# Editing an antibody Fv against a Streptomyces DUF5753 domain-containing protein

Target, a DUF5753 domain-containing protein from Streptomyces (possibly one domain of it): MSPDVHVPGSARPSEVVNQEIRALVRASGGWLYGETRARYELLVEEWTVAVGRERMLGDVVRAA

Starting Fv, numbered sequentially along each chain: VH: EVQLQQSGAELVRPGASVKLSCTTSGFTITDYHMHWVKQRPEQGLEWIGRLYAKDGHIKYDPKFQGKATITVDTSSNTAYLHLSSLTSEDTAVYYCDGVYTEYYSSYWGPGTSVTVSS VL: DIVMTQSPSSLTVTTGEKVTMTCKSSQSLAYVGAGEYILTWYQQKPGQSPKLLIYWASERASGVPDRFTGSGSGTDFTLSISGVQAEDLAVYYCQNNYFDTATFGAGTKLELK

The two are predicted to dock like this:
């Protein structure tokens, strides 16, 4: 089964995405290139979107 | 028991080439990132490059591109470092270092002394 | 290009003292989101090959005594030895690996009085 990649507005919390990034980096020993580098970059994009959504939710709560 | 054995000392003329070997035992070379490291007399360590035989990925420090070529023969569990156009700057001990990432570990060979005499 | 700067270049101490040496990188060694710093310390005793001491800035390799402590973040990293012993006479090197490249620092030589 191919994982769903590059889906804007993913529901996964940034904390969960961060745990996956950490696991990827640890498994590679920090040597990120080729397919592993590409997966890292996709996870960083997902993490960035999640952080942005979480910040916006915090802003909405504060304004209410 | 994991061991790395390196080829014997080399005394060579300027302009010549040399091929150094690093043979692993106690593990399959494709499971390790094989690094090469240079140490000139009374000097520090310089990273030359790395080969991962499982996928064939090789990376060199820019200072060693054109000077060093890293290859592997997986059937003999042997990594090679080829040094070309030798000068006195290449006089050094050359180490191989096998790095395993699943439970991070590093195994160093004893080093090979290369002396380039004018 | 990442430059790794180690200081001091050498230290002379007596057994039982605490020593601290530093390693600074020219740019942050953190992977985004991971919180991990890919910074390694090696120990090279006279006449010997280097030996892994600390990986990921703070993790002691197997068999490394508790007196060795790695710490730091971002660009600034420290190796400390609490209660230095005679067998700790060595040169200590830091190394980064970042994506697919690596660089060693110039080393800190530890001498005993």
């Amino acid at each position: 089964m191919s994982p769903d990649v590059h889906v804007p507005g993913s529901a996964r919390p940034s904390e969960v995405v961060n745990q996956e990034i950490r696991a990827l980096v640890r498994a590679s020993g920090g040597w990120l290139y080729g397919e592993t580098r590409a997966r890292y970059e996709l996870l960083v994009e997902e993490w960035t979107v999640a952080v942005g959504r979480e910040r916006m939710l915090g802003d909405v709560v504060r304004a209410a | 028991e994991v061991q790395l054995q390196q080829s014997g000392a080399e005394l060579v003329r300027p302009g010549a080439s040399v091929k150094l070997s690093c043979t692993t035992s106690g593990f399959t070379i494709t499971d390790y990132h094989m690094h090469w490291v240079k140490q000139r007399p009374e000097q520090g360590l310089e990273w030359i490059g790395r080969l991962y035989a499982k996928d064939g990925h090789i990376k060199y420090d820019p200072k060693f591109q054109g000077k060093a070529t890293i290859t592997v023969d997986t059937s003999s569990n042997t990594a090679y470092l080829h040094l070309s156009s030798l000068t006195s700057e290449d006089t050094a001990v050359y180490y191989c270092d096998g790095v395993y990432t699943e439970y991070y570990s590093s195994y160093w060979g004893p080093g090979t002394s290369v002396t380039v005499s004018s | 290009d990442i430059v790794m700067t180690q200081s001091p270049s050498s230290l002379t101490v007596t057994t039982g003292e605490k020593v601290t040496m530093t390693c600074k990188s020219s740019q942050s060694l953190a992977y985004v989101g991971a919180g991990e710093y890919i910074l390694t310390w090696y120990q090279q005793k006279p006449g010997q090959s280097p030996k892994l001491l600390i990986y990921w800035a703070s993790e002691r390799a197997s068999g490394v005594p508790d007196r060795f402590t790695g710490s730091g973040s971002g660009t600034d990293f420290t190796l400390s030895i609490s209660g230095v012993q005679a067998e700790d006479l060595a040169v200590y090197y830091c190394q980064n690996n970042y994506f697919d490249t690596a660089t060693f620092g110039a080393g800190t030589k530890l001498e005993l009085k």

All structures and effects on binding were computed from modelled interfaces, and none was measured.

## Trial 1: light p.Ile38Met + p.Thr101Pro

The variant was predicted to engage the target less strongly than the working design, at this point the starting Fv. Light Ile38, in CDR-L1, had rested against target Gly30, while light Thr101, in CDR-L3, only grazed target Trp31. No reliable pose emerged, so contacts could not explain the decline.

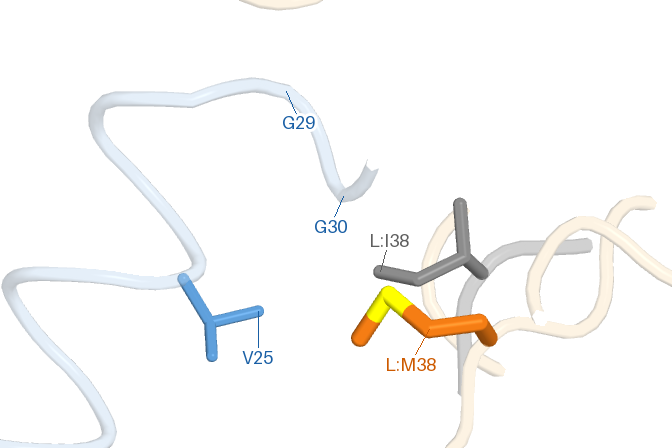
Light p.Ile38Met beside target Val25, Gly29 and Gly30, with the old side chain gray, the new one orange and target residues blue. In every panel, a dashed line is a polar contact in that particular model; only those that persist from model to model count as bonds in the text.

## Trial 2: light p.Glu36Leu + p.Asp100Leu

Modelling indicated improved binding, and this variant became the working design. In CDR-L1, light Glu36 had formed salt bridges with target Arg22 and Arg26. Leucine gave these up but packed against both arginines and the intervening target Val25, while the light Gly35 backbone gained a hydrogen bond to target Arg22. In CDR-L3, light Leu100 lay against target Tyr33, as the aspartate had. Arginine stems, valine and an aromatic ring all offer nonpolar surface, which may have suited leucine, although the two edits' contributions could not be separated.

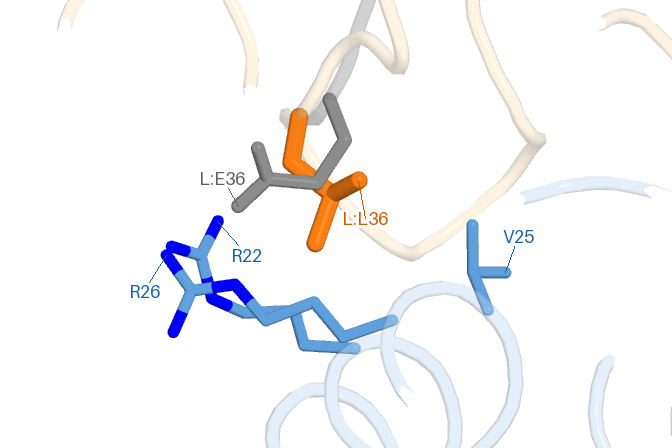
Light p.Glu36Leu with target Arg22, Val25 and Arg26.

## Trial 3: light p.Ala34Trp + p.Ile38His

Predicted binding was diminished in this mutant. Light Ala34 had nestled against target Ile21 and Arg22, hydrogen-bonding to the latter through its backbone; tryptophan lay against target Asn18 instead. Light His38 hydrogen-bonded to the target Gly29 backbone but lacked isoleucine's contact with target Val25. Despite new contacts from CDR-L2, backbone hydrogen bonds from light Gly35 and Phe99 disappeared, suggesting that the added bulk had displaced the loops.

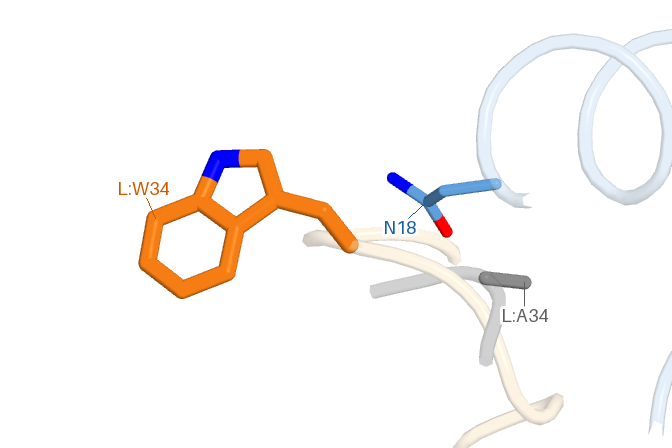
Light p.Ala34Trp near target Asn18, with the old binder superposed on the new pose.

## Trial 4: heavy p.Thr101Leu + light p.Ile38Glu

Computed affinity was higher, and both edits entered the working design. In CDR-H3, heavy Leu101 still covered target Ser28 and Gly29, though without threonine's hydrogen bond to the target Ala27 backbone. Light Glu38 only brushed target Gly29, where isoleucine had packed against it and target Val25. In CDR-L2, light Trp56 gained contacts with those two residues, and light Glu59 formed a salt bridge with target Arg26. These gains may have helped, but they had also appeared in trial 3 and so were insufficient as an explanation.

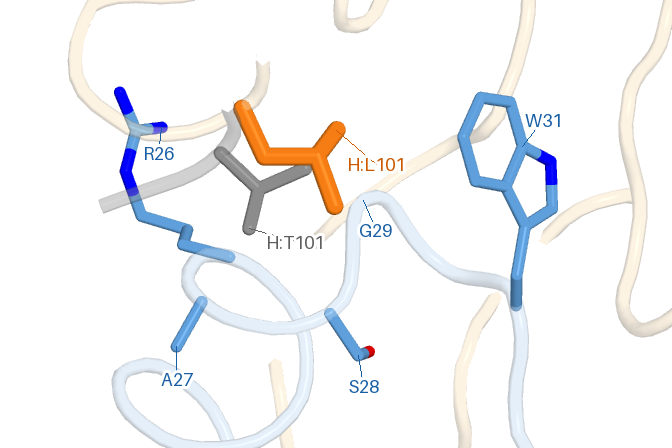
Heavy p.Thr101Leu with target Arg26, Ala27, Ser28, Gly29 and Trp31.

## Trial 5: heavy p.Arg50Trp + light p.Leu100Ala

The variant was predicted to engage the target far less strongly than the working design. Heavy Arg50, in CDR-H2, had lain against target Trp31, and light Leu100 against target Tyr33. Each replacement touched both rings, yet packing was lost at heavy Asp55, heavy Leu101 and light Ala34. A rigid indole in place of flexible arginine, together with a shortened leucine, may have unsettled the fit around these aromatics.

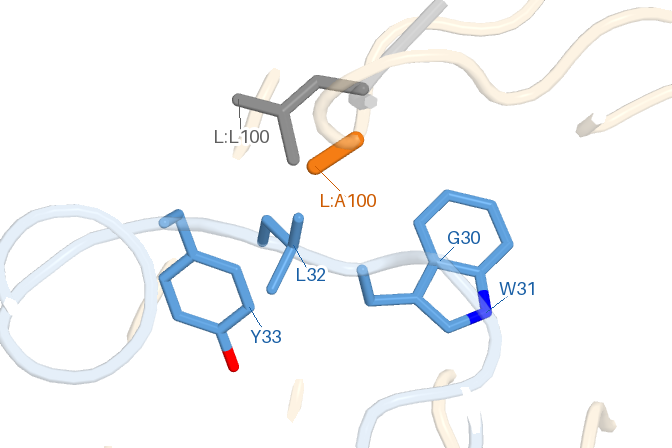
Light p.Leu100Ala with target Gly30, Trp31, Leu32 and Tyr33.

## Trial 6: heavy p.His57Asn + light p.Phe99Val

The model pointed to impaired binding. Heavy Asn57, in CDR-H2, kept histidine's contact with target Tyr33. Light Phe99, in CDR-L3, had packed against target Leu32, Arg37 and Tyr40, with a backbone-to-backbone hydrogen bond to target Gly30. Valine made no lasting contact, and light Tyr31 also lost touch with target Tyr40. Valine was probably too short to fill the ring's place.

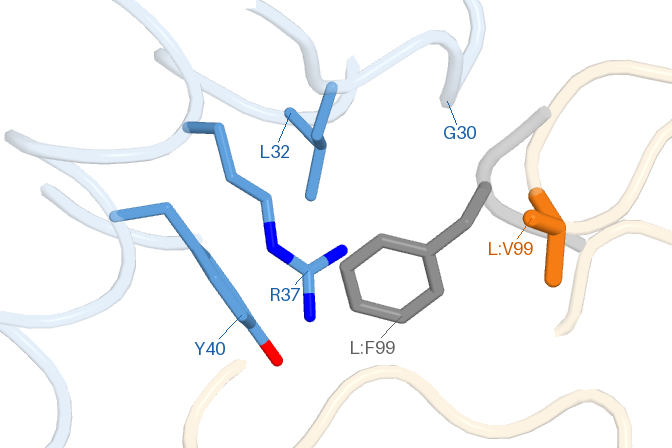
Light p.Phe99Val with target Gly30, Leu32, Arg37 and Tyr40.

## Trial 7: heavy p.His33Ser + light p.Phe99Gly

Predicted binding was greatly diminished. Heavy His33, in CDR-H1, had leaned on target Trp31, and neither its serine replacement nor light Gly99 held a stable contact. Removing two rings presumably left both patches uncovered. The result again suggested that light position 99 needed bulk, though the heavy edit may have shared responsibility.

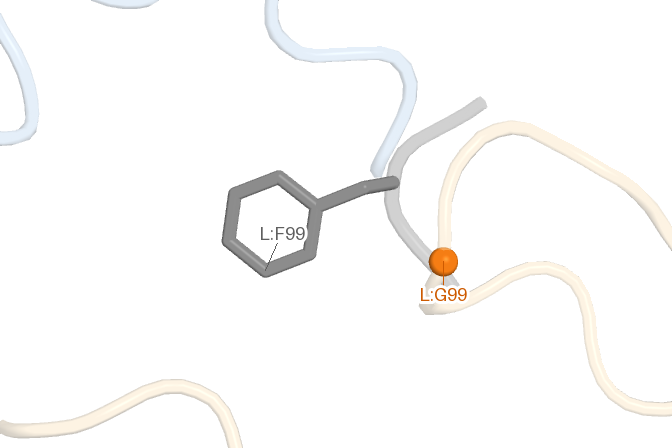
Light p.Phe99Gly, with the old binder superposed on the new pose and no target residue near enough to draw.

## Trial 8: light p.Tyr31Ala + p.Leu36Asp

Computed affinity was far lower, and the variant could not be placed with confidence. In CDR-L1, light Tyr31 had spanned target Val25, Gly30, Leu32 and Tyr40 and hydrogen-bonded to the target Gly30 backbone. Alanine offers neither that reach nor a hydroxyl. Aspartate at light position 36 also put charge where leucine had covered target Val25, so the pair probably stripped two neighbouring nonpolar contacts.

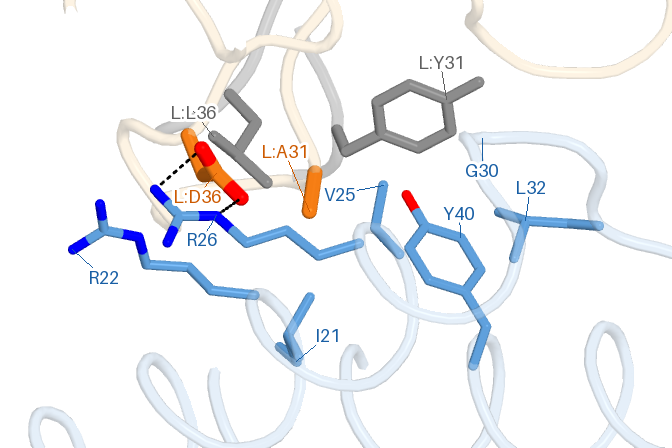
Light p.Tyr31Ala + p.Leu36Asp with target Ile21, Arg22, Val25, Arg26, Gly30, Leu32 and Tyr40.

## Trial 9: heavy p.Tyr52Arg + light p.Leu36Thr

This variant was expected to engage the target much less strongly than the working design, and it gave no dependable pose. Heavy Tyr52, in CDR-H2, had only skimmed target Tyr33, whereas light Leu36 had bridged target Arg22, Val25 and Arg26. Shorter, more polar threonine may have failed to cover that helical face, but harm from the new arginine could not be excluded.

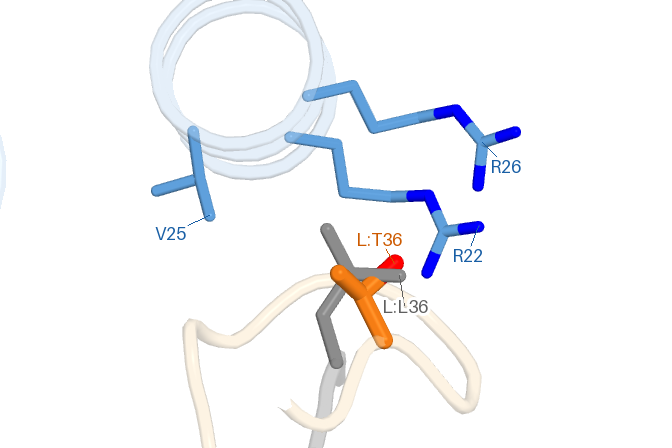
Light p.Leu36Thr with target Arg22, Val25 and Arg26, the variant superposed on the earlier pose.

## Trial 10: heavy p.Tyr52Ser + p.Asp55Gly

Modelling indicated essentially unaltered binding, and the working design was retained. Heavy Ser52 touched target Trp31, replacing tyrosine's marginal contact with target Tyr33. Heavy Gly55 gave up aspartate's packing and hydrogen bond with target Tyr33. That bond therefore appeared dispensable, at least when both CDR-H2 positions became small.

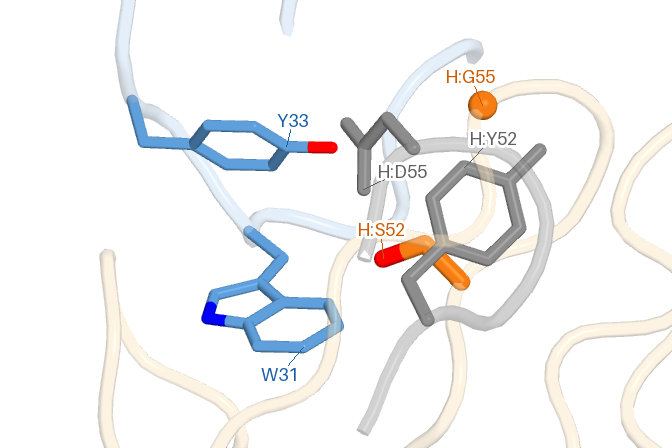
Heavy p.Tyr52Ser + p.Asp55Gly with target Trp31 and Tyr33.

## Trial 11: light p.Tyr31Glu + p.Leu100Phe

Predicted binding was sharply diminished, with no trustworthy pose. Glutamate introduced a charge where light Tyr31 had covered the largely nonpolar patch around target Val25 and Leu32, plausibly a poor match. Phenylalanine may also have been too bulky for the place light Leu100 had occupied beside target Tyr33.

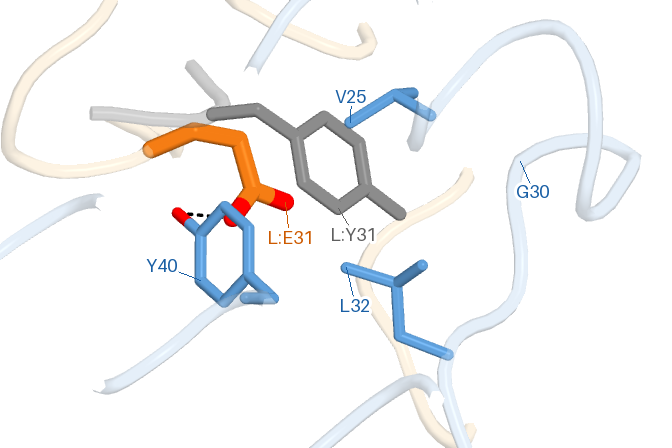
Light p.Tyr31Glu with target Val25, Gly30, Leu32 and Tyr40.

## Trial 12: heavy p.Asp55Pro + light p.Leu100Ile

Computed affinity was lower than that of the working design. Heavy Pro55 lost aspartate's interactions with target Tyr33, while light Ile100 still packed against that ring. Since glycine had forfeited the same interactions in trial 10 without evident cost, proline's backbone constraint or isoleucine's different branching seemed likelier causes.

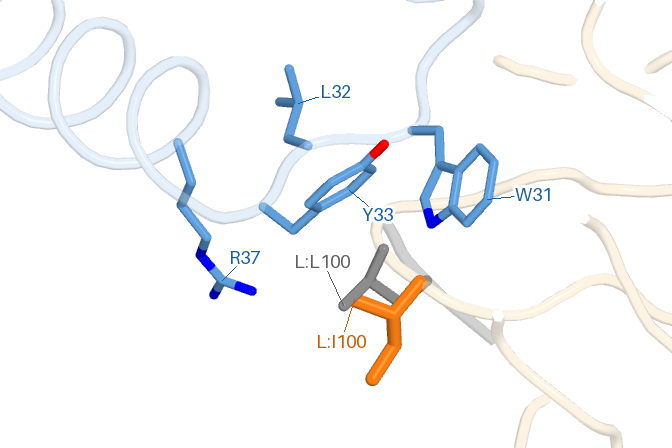
Light p.Leu100Ile with target Trp31, Leu32, Tyr33 and Arg37.

## Trial 13: heavy p.Arg50Tyr + p.Tyr52His

The variant was predicted to engage the target far less strongly. Heavy Tyr50 kept arginine's contact with target Trp31, and heavy His52 added a hydrogen bond to target Tyr33, but light Phe99 lost its backbone bond to target Gly30. These changes hardly explained so large a decline. Together with trial 5, the result hinted that arginine suited the target indole better than another aromatic did, perhaps through a cation–π interaction.

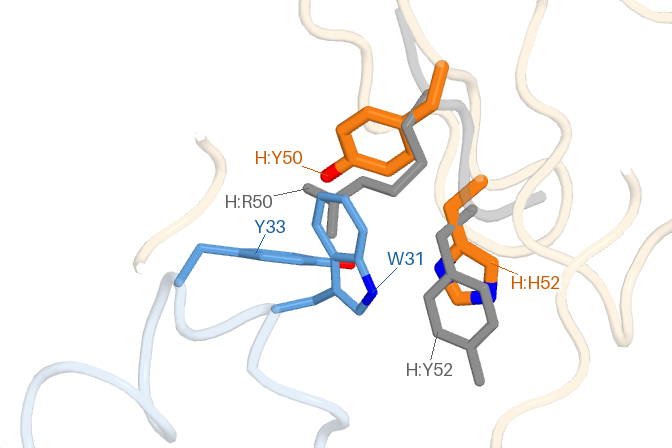
Heavy p.Arg50Tyr + p.Tyr52His with target Trp31 and Tyr33.

## Trial 14: light p.Ala34Asp + p.Leu36Glu

The model pointed to severely impaired binding. Both acids formed salt bridges with target Arg22, and the restored light Glu36 also paired with target Arg26. However, these positions no longer packed against target Ile21 and Val25, and backbone hydrogen bonds from light Val32, Gly33, Ala34 and Gly35 were lost. Exposed salt bridges apparently could not compensate for the close seating of CDR-L1 on the target.

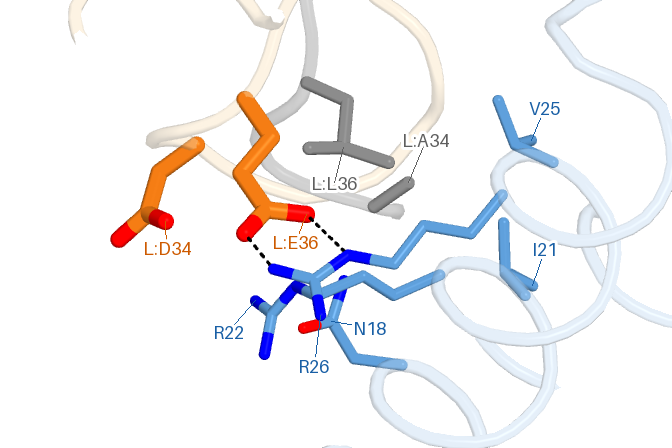
Light p.Ala34Asp + p.Leu36Glu with target Asn18, Ile21, Arg22, Val25 and Arg26.

## Trial 15: heavy p.His57Tyr + light p.Val32Asp

Predicted binding was enhanced, and the pair was carried into the working design. Heavy Tyr57 reached both target Trp31 and Tyr33, where histidine had met only the latter. In CDR-L1, light Asp32 kept valine's backbone hydrogen bond to target Tyr40 and its contact with target Val44, but lost target Trp47. Broader aromatic packing was a plausible source of the gain, although neither edit was tested alone.

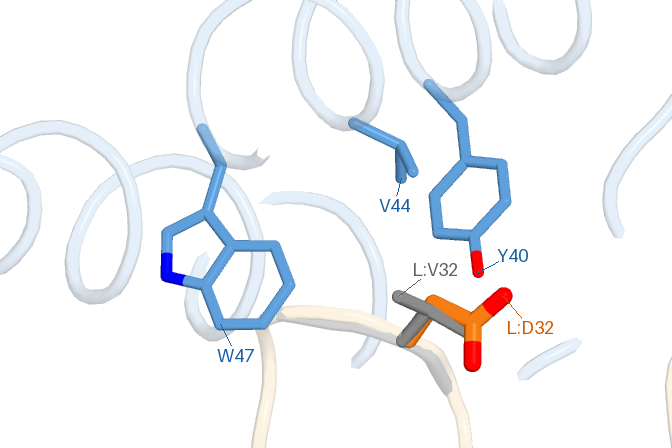
Light p.Val32Asp with target Tyr40, Val44 and Trp47.

## Trial 16: light p.Gly33Glu + p.Ala34Asp

Computed affinity was lower than that of the new working design. Light Glu33 lay against target Trp47, abandoning glycine's backbone bond to target Asn18. Light Asp34 hydrogen-bonded to that asparagine but left target Ile21 and Arg22. Light Asp32 also shifted toward target Asn18, and light Gly35 lost its bond to target Arg22. The loop tip seemed to need small residues to stay seated.

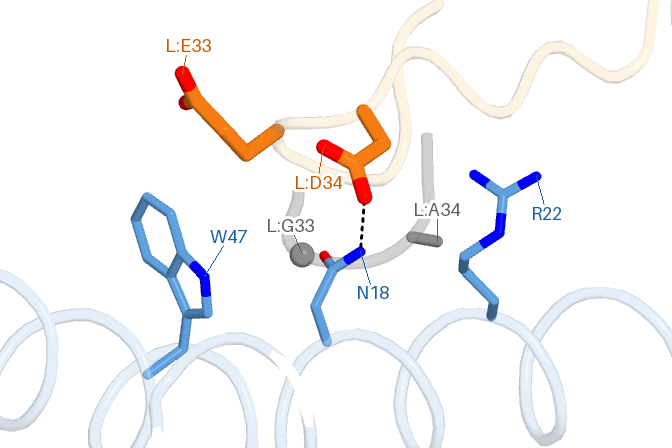
Light p.Gly33Glu + p.Ala34Asp with target Asn18, Arg22 and Trp47, the old binder superposed on the new pose.

## Trial 17: heavy p.Tyr52Phe + p.Asp55Trp

The variant was expected to engage the target far less strongly, and no convincing pose was found. The edits removed a hydroxyl from heavy Tyr52 and put a large indole where heavy Asp55 had hydrogen-bonded to target Tyr33. Given the tolerance of small residues in trial 10, crowding was a possible but unconfirmed cause.

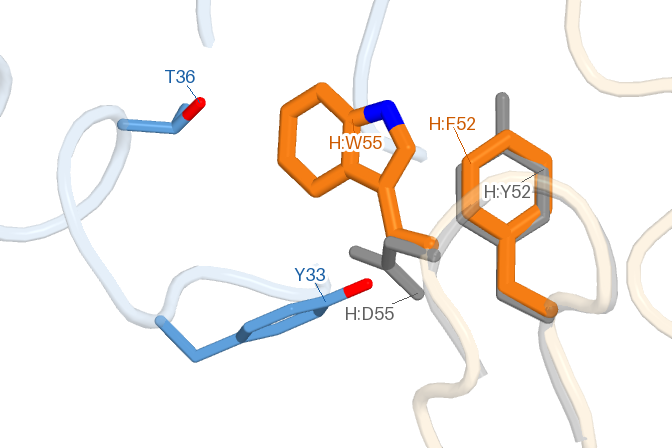
Heavy p.Tyr52Phe + p.Asp55Trp with target Tyr33 and Thr36, the variant superposed on the earlier pose.

## The final design and the target's preferences

The best design came from trial 15 and carried heavy p.His57Tyr + p.Thr101Leu and light p.Val32Asp + p.Glu36Leu + p.Ile38Glu + p.Asp100Leu. Its predicted binding was far better than that of the starting Fv, with moderate confidence in the modelled interface.

Final sequence: VH: EVQLQQSGAELVRPGASVKLSCTTSGFTITDYHMHWVKQRPEQGLEWIGRLYAKDGYIKYDPKFQGKATITVDTSSNTAYLHLSSLTSEDTAVYYCDGVYLEYYSSYWGPGTSVTVSS VL: DIVMTQSPSSLTVTTGEKVTMTCKSSQSLAYDGAGLYELTWYQQKPGQSPKLLIYWASERASGVPDRFTGSGSGTDFTLSISGVQAEDLAVYYCQNNYFLTATFGAGTKLELK

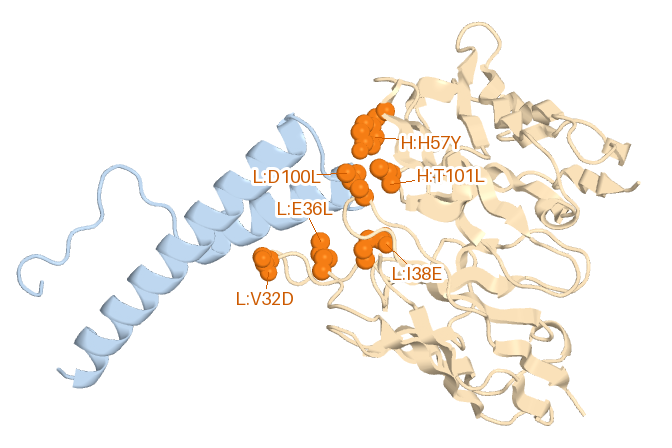
The final complex, with the target pale blue, the binder pale orange and side chains differing from the start as orange spheres.

All edits were paired, so preferences at single positions remained inferences. Against the target helix bearing Asn18, Ile21, Arg22, Val25 and Arg26, the predictions favored nonpolar light Leu36 and small light Gly33 and Ala34, preserving the loop's backbone hydrogen bonds. Around target Gly30, Leu32 and Tyr40, they favored the aromatic rings of light Tyr31 and Phe99. Target Trp31 and Tyr33 were best served by heavy Arg50, aromatic heavy Tyr57 and aliphatic light Leu100, while heavy Leu101 covered target Ser28 and Gly29.

Acids were accommodated at light positions 32 and 38, and small residues at heavy 52 and 55. The predictions disfavored shrinking light Tyr31 or Phe99, enlarging the CDR-L1 tip, placing aromatics at heavy 50, and trading close packing at light 34 and 36 for salt bridges to the target's arginines.